User: The target is the alpha subunit of a gammaproteobacterial glycyl-tRNA synthetase, possibly just one domain: MALTDNPEVNALIDRLCAEGCTVVQEYILALESGTEHPAYAHLDTAGRRLLLAELRAIMAVYESQG

The starting binder is a nanobody: QVQLVESGGGSVQAGGSLRLSCVASGDTFKLFYMGWFRQAPGKEREGVAALFLIRGSPYYADSVKGRFTVSLDNAKNTVYLQMNSLKPEDTALYYCAASRRFTSSTLDPEKYDYWGQGTQVTVSA

A model of the two together, with the target as the first chain:
């Protein structure tokens, strides 16, 4: 998958993926619900939307493989 | 089943470079990590570098950061380990490994399902 144009979002995605798929899914649910979370507290609305889109894409690939 | 075949090991003087290759074959569907591990005589096997294959994200042990680069040629199902600025303490049998798990601990050998035979790297002072 391609990197985003936001280096801060890219670094966060890599850190979250290293924690595993359960953690990634938890962050997706938090972002979707508008819940604040320390991991993305520093991101503005655009950064959070970008983060959510990328995490969703990663999980879609993982789930399609099974 | 997945087969992993390492190559590129050898002897080099300190400060030198080597590039290891690992070719994956067989049922490579649903592999999420490929990584490099090493074991020196009398020591535990330790993680060196890994790639999260969905995103191509690299992860490194602190001892190799800035010196080693892990990469993937997806067309050839080959993972590389470029090792620069080699030190005698890098001397070890290097293993390629692969995992079907999207779980924590990217450099934990217990999380890896498939292993190569190993290729020896010897770095002389």
């Amino acid at each position: 998958m391609a990197l985003t144009d936001n280096p801060e979002v890219n670094a966060l995605i890599d850190r979250l993926c290293a924690e595993g798929c359960t953690v990634v899914q938890e962050y997706i649910l938090a972002l979707e619900s508008g819940t604040e979370h320390p991991a993305y507290a520093h991101l503005d609305t655009a950064g959070r939307r970008l983060l959510l889109a990328e995490l969703r894409a990663i999980m879609a690939v993982y789930e399609s493989q099974g | 089943q997945v087969q992993l075949v390492e190559s590129g090991g050898g002897s080099v003087q300190a400060g030198g470079s080597l590039r290891l290759s690992c070719v994956a074959s067989g049922d490579t569907f649903k592999l999420f990590y490929m990584g490099w591990f090493r074991q020196a005589p009398g020591k535990e096997r330790e993680g060196v570098a890994a790639l999260f294959l969905i995103r191509g994200s690299p992860y490194y042990a602190d001892s190799v950061k800035g010196r080693f680069t892990v990469s993937l040629d997806n067309a050839k199902n080959t993972v590389y380990l470029q090792m620069n600025s080699l030190k005698p303490e890098d001397t070890a049998l290097y293993y390629c490994a692969a995992s079907r798990r999207f779980t924590s601990s990217t450099l934990d050998p217990e999380k890896y399902d498939y292993w190569g035979q190993g290729t020896q790297v010897t770095v002389s002072a």

Where do they meet?

Expert: The site is mostly helical. On the target, D14 offers a negative charge, C17 through C21 offer backbone groups for hydrogen bonding, and I58, V61 and Y62 form a hydrophobic patch beside Q65. All three binder CDR loops take part. Numbering runs sequentially along each chain, without an antibody scheme. Every structure and outcome here is a model's prediction, plausible but untested.

User: What do the binder mutations F32→M and T106→M do?

Expert: Computed binding is essentially unchanged, so the starting design remains the parent. In CDR1, F32 lies against the target's Y62 and Q65, while M32 reaches only Y62. In CDR3, M106 rests on target A18 just as threonine does. Binder Y33 also loses its hydrogen bond to the target's C17 backbone. Methionine seems tolerated, with no net benefit.

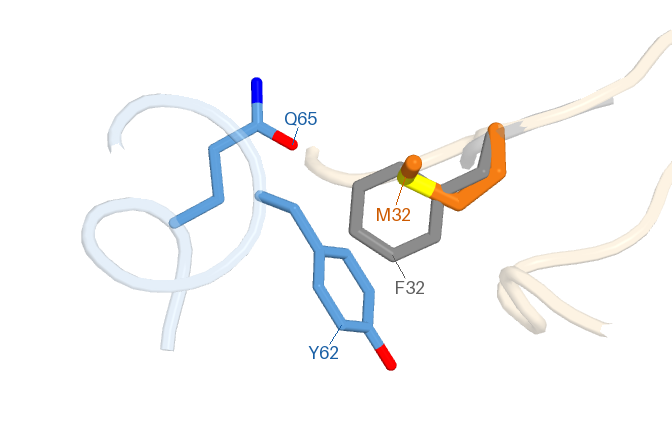
F32→M near target Y62 and Q65, with the old side chain gray, the new one orange and target residues blue. Each close-up shows one of several predicted models, with close polar atoms joined by dashes; the description keeps to bonds found in a majority of the models.

User: How about K30→Y with F52→V?

Expert: This candidate is a far poorer predicted binder and is dropped. In the parent, K30 in CDR1 leans on target Q65, and F52 in CDR2 covers target C17 and I58. The candidate has no reliable placement, so its contacts are unknown. Valine may leave a hollow where the ring sits, but either mutation could be responsible.

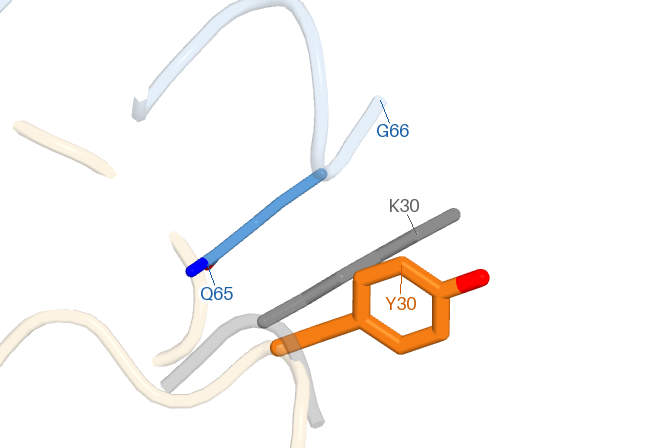
K30→Y laid onto the parent's pose, near target Q65 and G66.

User: And K30→R with S104→G?

Expert: The pair is predicted to bind better and becomes the parent. R30 only grazes target Q65. In CDR3, S104's packing against target E19 gives way to a backbone-to-backbone hydrogen bond from G104, and binder S105 gains a similar bond with target A18. Glycine may let the loop approach more closely, though its share cannot be separated from arginine's.

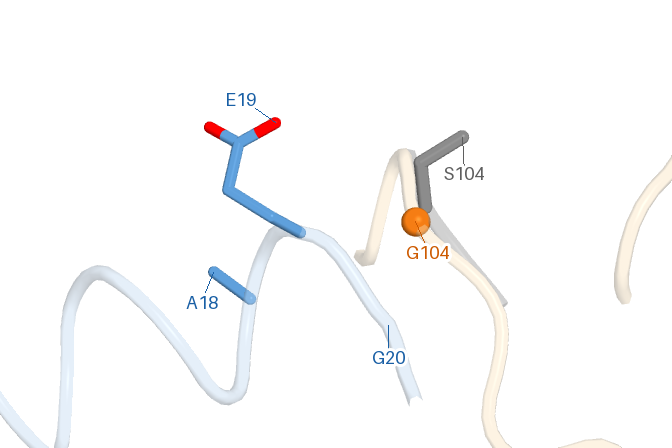
S104→G beside target A18, E19 and G20.

User: What happens with S105→G?

Expert: Computed binding goes up sharply, and this candidate is the new parent. Both serine and glycine bond through their backbone to that of target A18, so the contacts do not explain the gain. Glycine can adopt backbone angles that are costly for other residues, which might let CDR3 hold that bond with less strain.

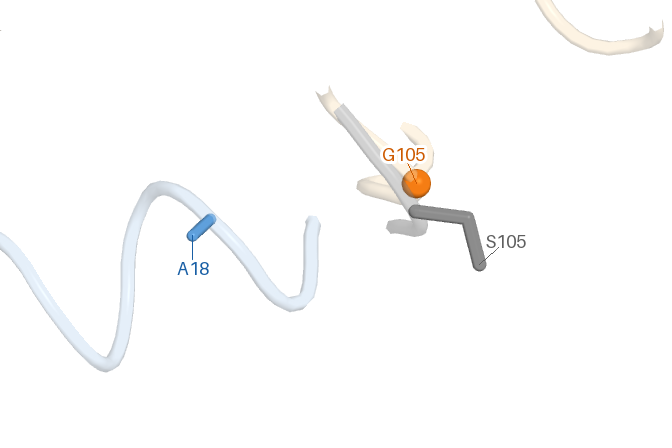
S105→G next to target A18.

User: What about R55→K and S57→G?

Expert: They are computed to be strongly unfavorable and are not kept. In the parent's CDR2, R55 forms salt bridges with target D14 and E54 while lying against I13 and I58, and S57 hydrogen-bonds to D14. No dependable pose emerges for the candidate. Lysine keeps the charge but lacks arginine's broad bonding group, and glycine has no hydroxyl, so both may loosen the hold on D14.

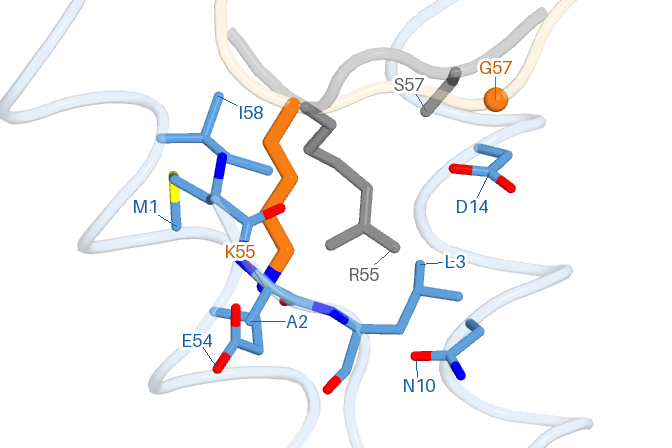
R55→K and S57→G overlaid on the parent's pose, with target residues including D14, E54 and I58.

User: How does R30→D with F102→I fare?

Expert: It is far inferior by the score, and the parent stands. In this parent, R30 touches target Q65 and G66 and bonds to the Q65 backbone. F102 in CDR3 nestles among target C17, G20, C21, I58 and Y62, with a backbone bond to C21. The candidate's position is uncertain. Isoleucine may fill that pocket poorly, or the charge reversal at 30 may be the problem.

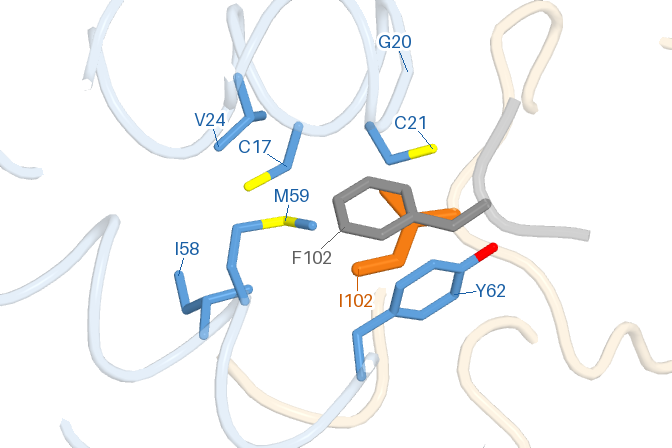
F102→I among target residues including C17, C21, I58 and Y62.

User: What comes of F52→W with R55→E?

Expert: Computed binding goes down steeply, so neither is carried forward. The model cannot settle on a pose. Glutamate would put a negative charge where R55 pairs with the target's acidic D14 and E54, and tryptophan may crowd F52's space against C17 and I58. Either could account for the drop.

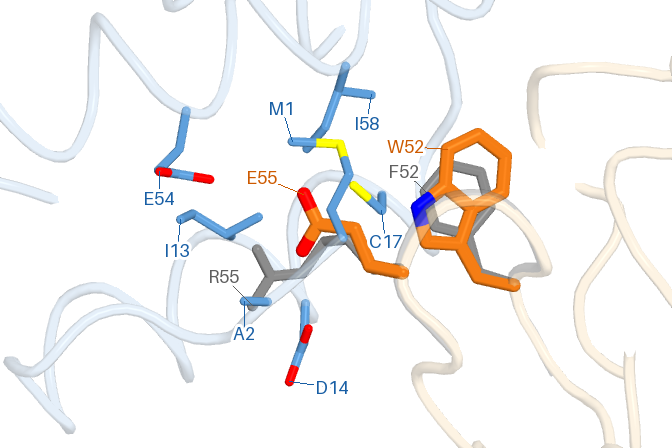
F52→W and R55→E set on the parent's pose, with target residues including D14, C17, E54 and I58.

User: And I54→Y with G104→Y?

Expert: This candidate is predicted to bind much worse and is set aside. In CDR2, the parent's I54 bonds backbone to backbone with target M1 and fits against M1, I58, V61 and Y62. G104 just brushes target A18 through G20. With no trustworthy pose to inspect, crowding by one or both tyrosines is only a guess.

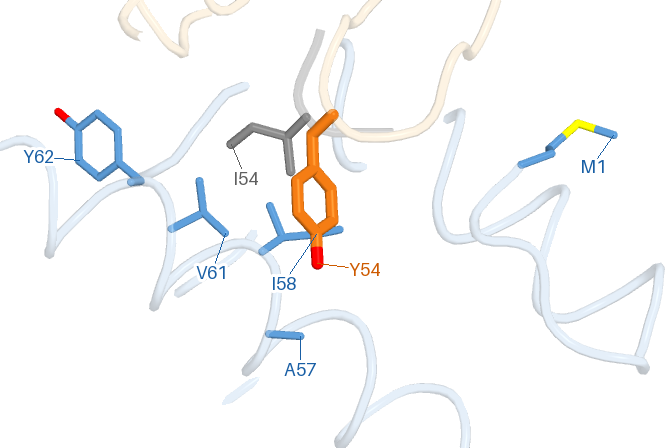
I54→Y near target M1, A57, I58, V61 and Y62.

User: What do I54→L and R101→L do?

Expert: They give a poorer predicted binder, so the parent stays. L54 still meets target I58 and V61 but loses Y62 and M1, including the backbone bond. Neither residue at 101 in CDR3 contacts the target consistently. Binder F102 picks up target V24 and M59, while R30 lets go of Q65. Isoleucine's branching may suit this spot better, although R101→L could contribute indirectly.

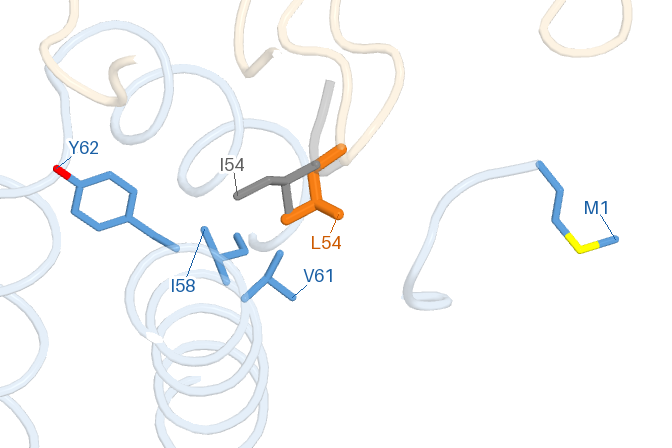
I54→L beside target M1, I58, V61 and Y62.

User: What about T103→L alone?

Expert: It is computed to be unfavorable and is not retained. Both residues at this CDR3 position merely skim target E19 and G20, so the contacts offer no explanation. Perhaps a hydrophobic side chain is poorly suited to a spot where it finds so little to cover.

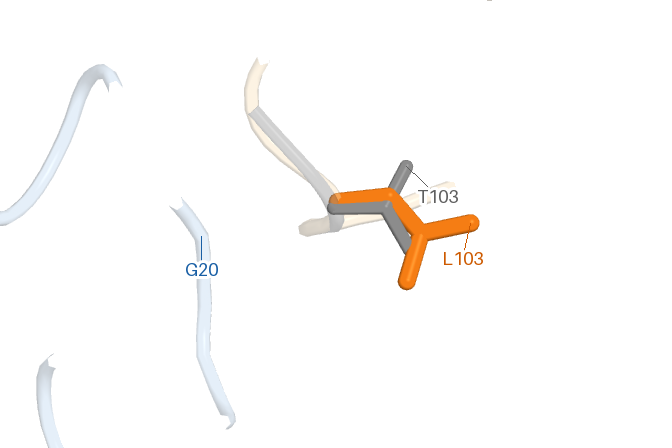
T103→L near target G20.

User: How do Y59→W and G104→N turn out?

Expert: The candidate is inferior by the score and is dropped. In CDR2, W59 still lies against target D14 and A18 but lacks tyrosine's hydrogen bond to the D14 backbone. N104 rests on target E19, and binder F102 gains V24. However, the bonds from binder Y33 to C17 and from G105 to A18 disappear. The added packing apparently does not repay the lost hydrogen bonds.

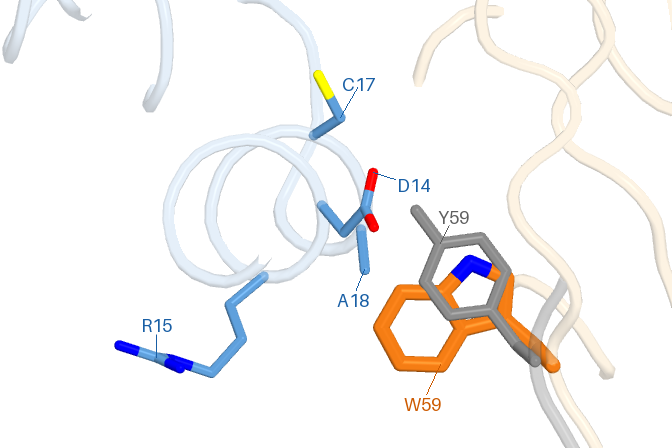
Y59→W beside target D14, R15, C17 and A18.

User: And R55→L with T103→V?

Expert: Computed binding goes down, leaving the parent in place. L55 touches target L3 and I58 but gives up I13 and the salt bridges with D14 and E54. V103, like threonine, hardly reaches target E19 and G20. The missing charge is a plausible cause, though another hydrophobic residue at 103 may also cost something.

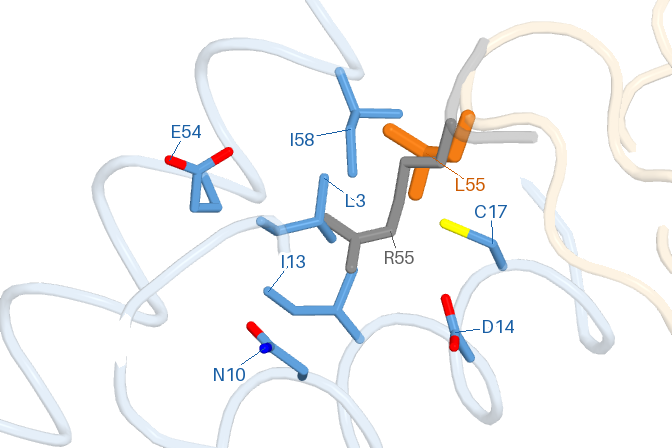
R55→L among target residues including L3, I13, D14, E54 and I58.

User: What happens with F32→W and T103→E?

Expert: This candidate is superior by the score and takes over as the parent. W32 keeps target Y62 and Q65, extends to V61 and hydrogen-bonds to Q65. E103 remains at the fringe of target E19 and G20. Binder F52 loses contact with I58, and I54 with Y62. Tryptophan's larger ring and NH donor could explain the gain, but glutamate may also help.

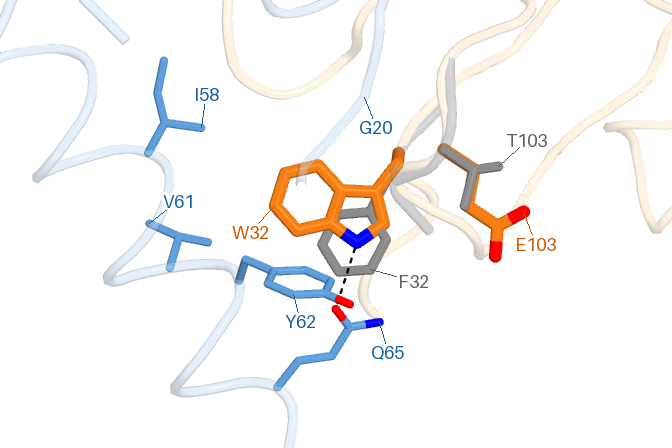
F32→W and T103→E with target G20, I58, V61, Y62 and Q65.

User: How about F52→Y with E103→Q?

Expert: The pair is predicted to bind far worse and is discarded. The parent's F52 sits on target C17, and E103 has only glancing contact with E19 and G20. The candidate has no convincing pose. There may be no room or partner for tyrosine's hydroxyl, though losing the charge at 103 could matter too.

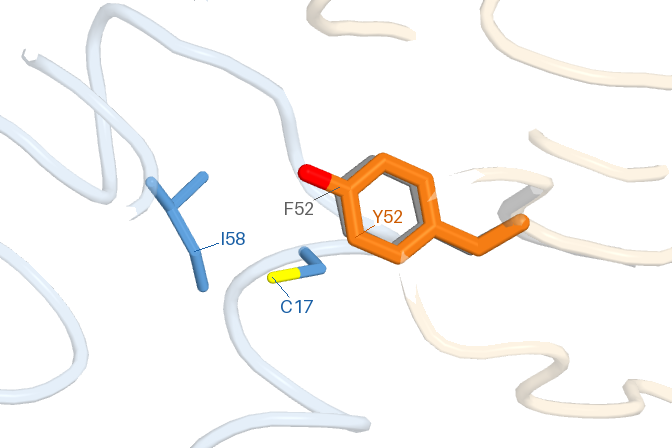
F52→Y laid onto the parent's pose, near target C17 and I58.

User: What do S57→T and G104→A do?

Expert: They make a much poorer predicted binder, and the parent is unchanged. S57 hydrogen-bonds to target D14, while G104 sits lightly against A18 through G20. Each mutation adds only a methyl group, yet the model no longer places the binder reliably. At least one of these positions may be short of space.

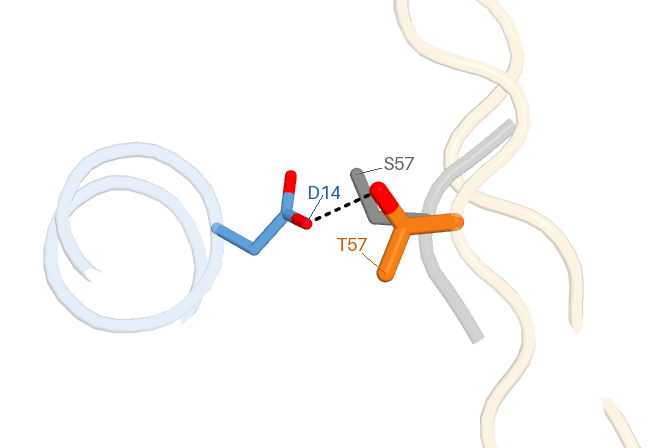
S57→T next to target D14.

User: And R100→H?

Expert: Computed binding stays about level, so the parent is kept. Neither arginine nor histidine at this CDR3 position holds a lasting contact with the target. Binder R30 loses its packing against target Q65, with little apparent consequence.

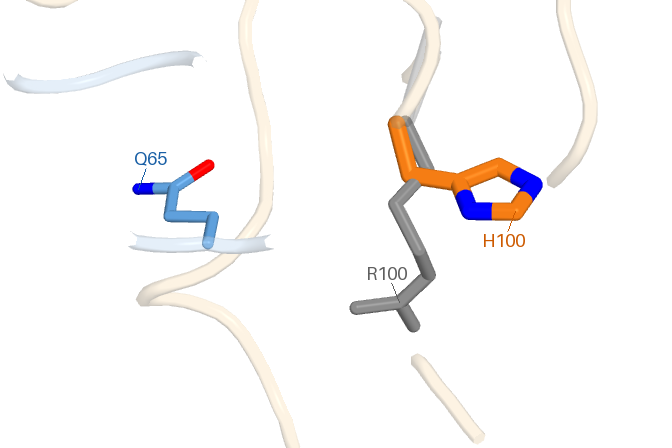
R100→H with target Q65.

User: Which design is best overall?

Expert: It carries K30→R, F32→W, T103→E, S104→G and S105→G. It is predicted to bind far better than the start, and its interface is modelled with confidence.

Its sequence is: QVQLVESGGGSVQAGGSLRLSCVASGDTFRLWYMGWFRQAPGKEREGVAALFLIRGSPYYADSVKGRFTVSLDNAKNTVYLQMNSLKPEDTALYYCAASRRFEGGTLDPEKYDYWGQGTQVTVSA

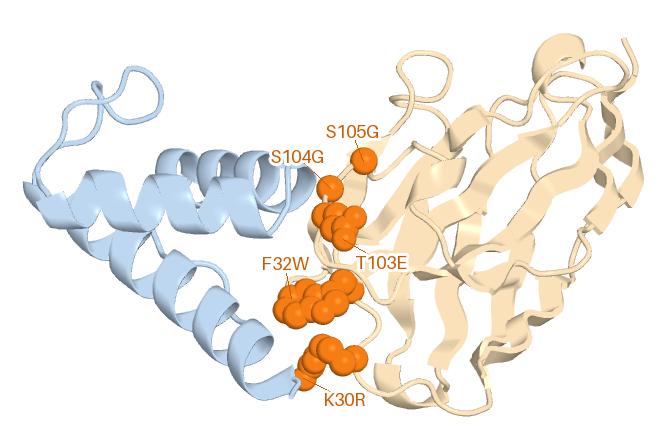
The whole final complex, with the target pale blue, the binder pale orange and side chains that differ from the start as orange spheres.

User: What does this target want from a binder?

Expert: The predictions favor a CDR3 that lies close along the target's A18 to C21 stretch. Binder F102 fills the neighboring pocket, T106 rests on A18, and glycines occupy 104 and 105. S105→G is the only gain traced to a single mutation.

Around target D14, they favor arginine at binder position 55 for the salt bridge, with serine at 57 and tyrosine at 59 as hydrogen-bond donors. Target C17 is met by binder F52 and a hydrogen bond from Y33. The target's V61 patch appears to suit isoleucine at 54 and tryptophan at 32, with R30 nearby on Q65.

They disfavor a hydrophobic residue at 103, as leucine shows on its own. They also argue against replacing binder F52, I54, R55, S57, Y59 or F102, or enlarging G104, although that evidence comes from paired mutations and cannot single out any one position.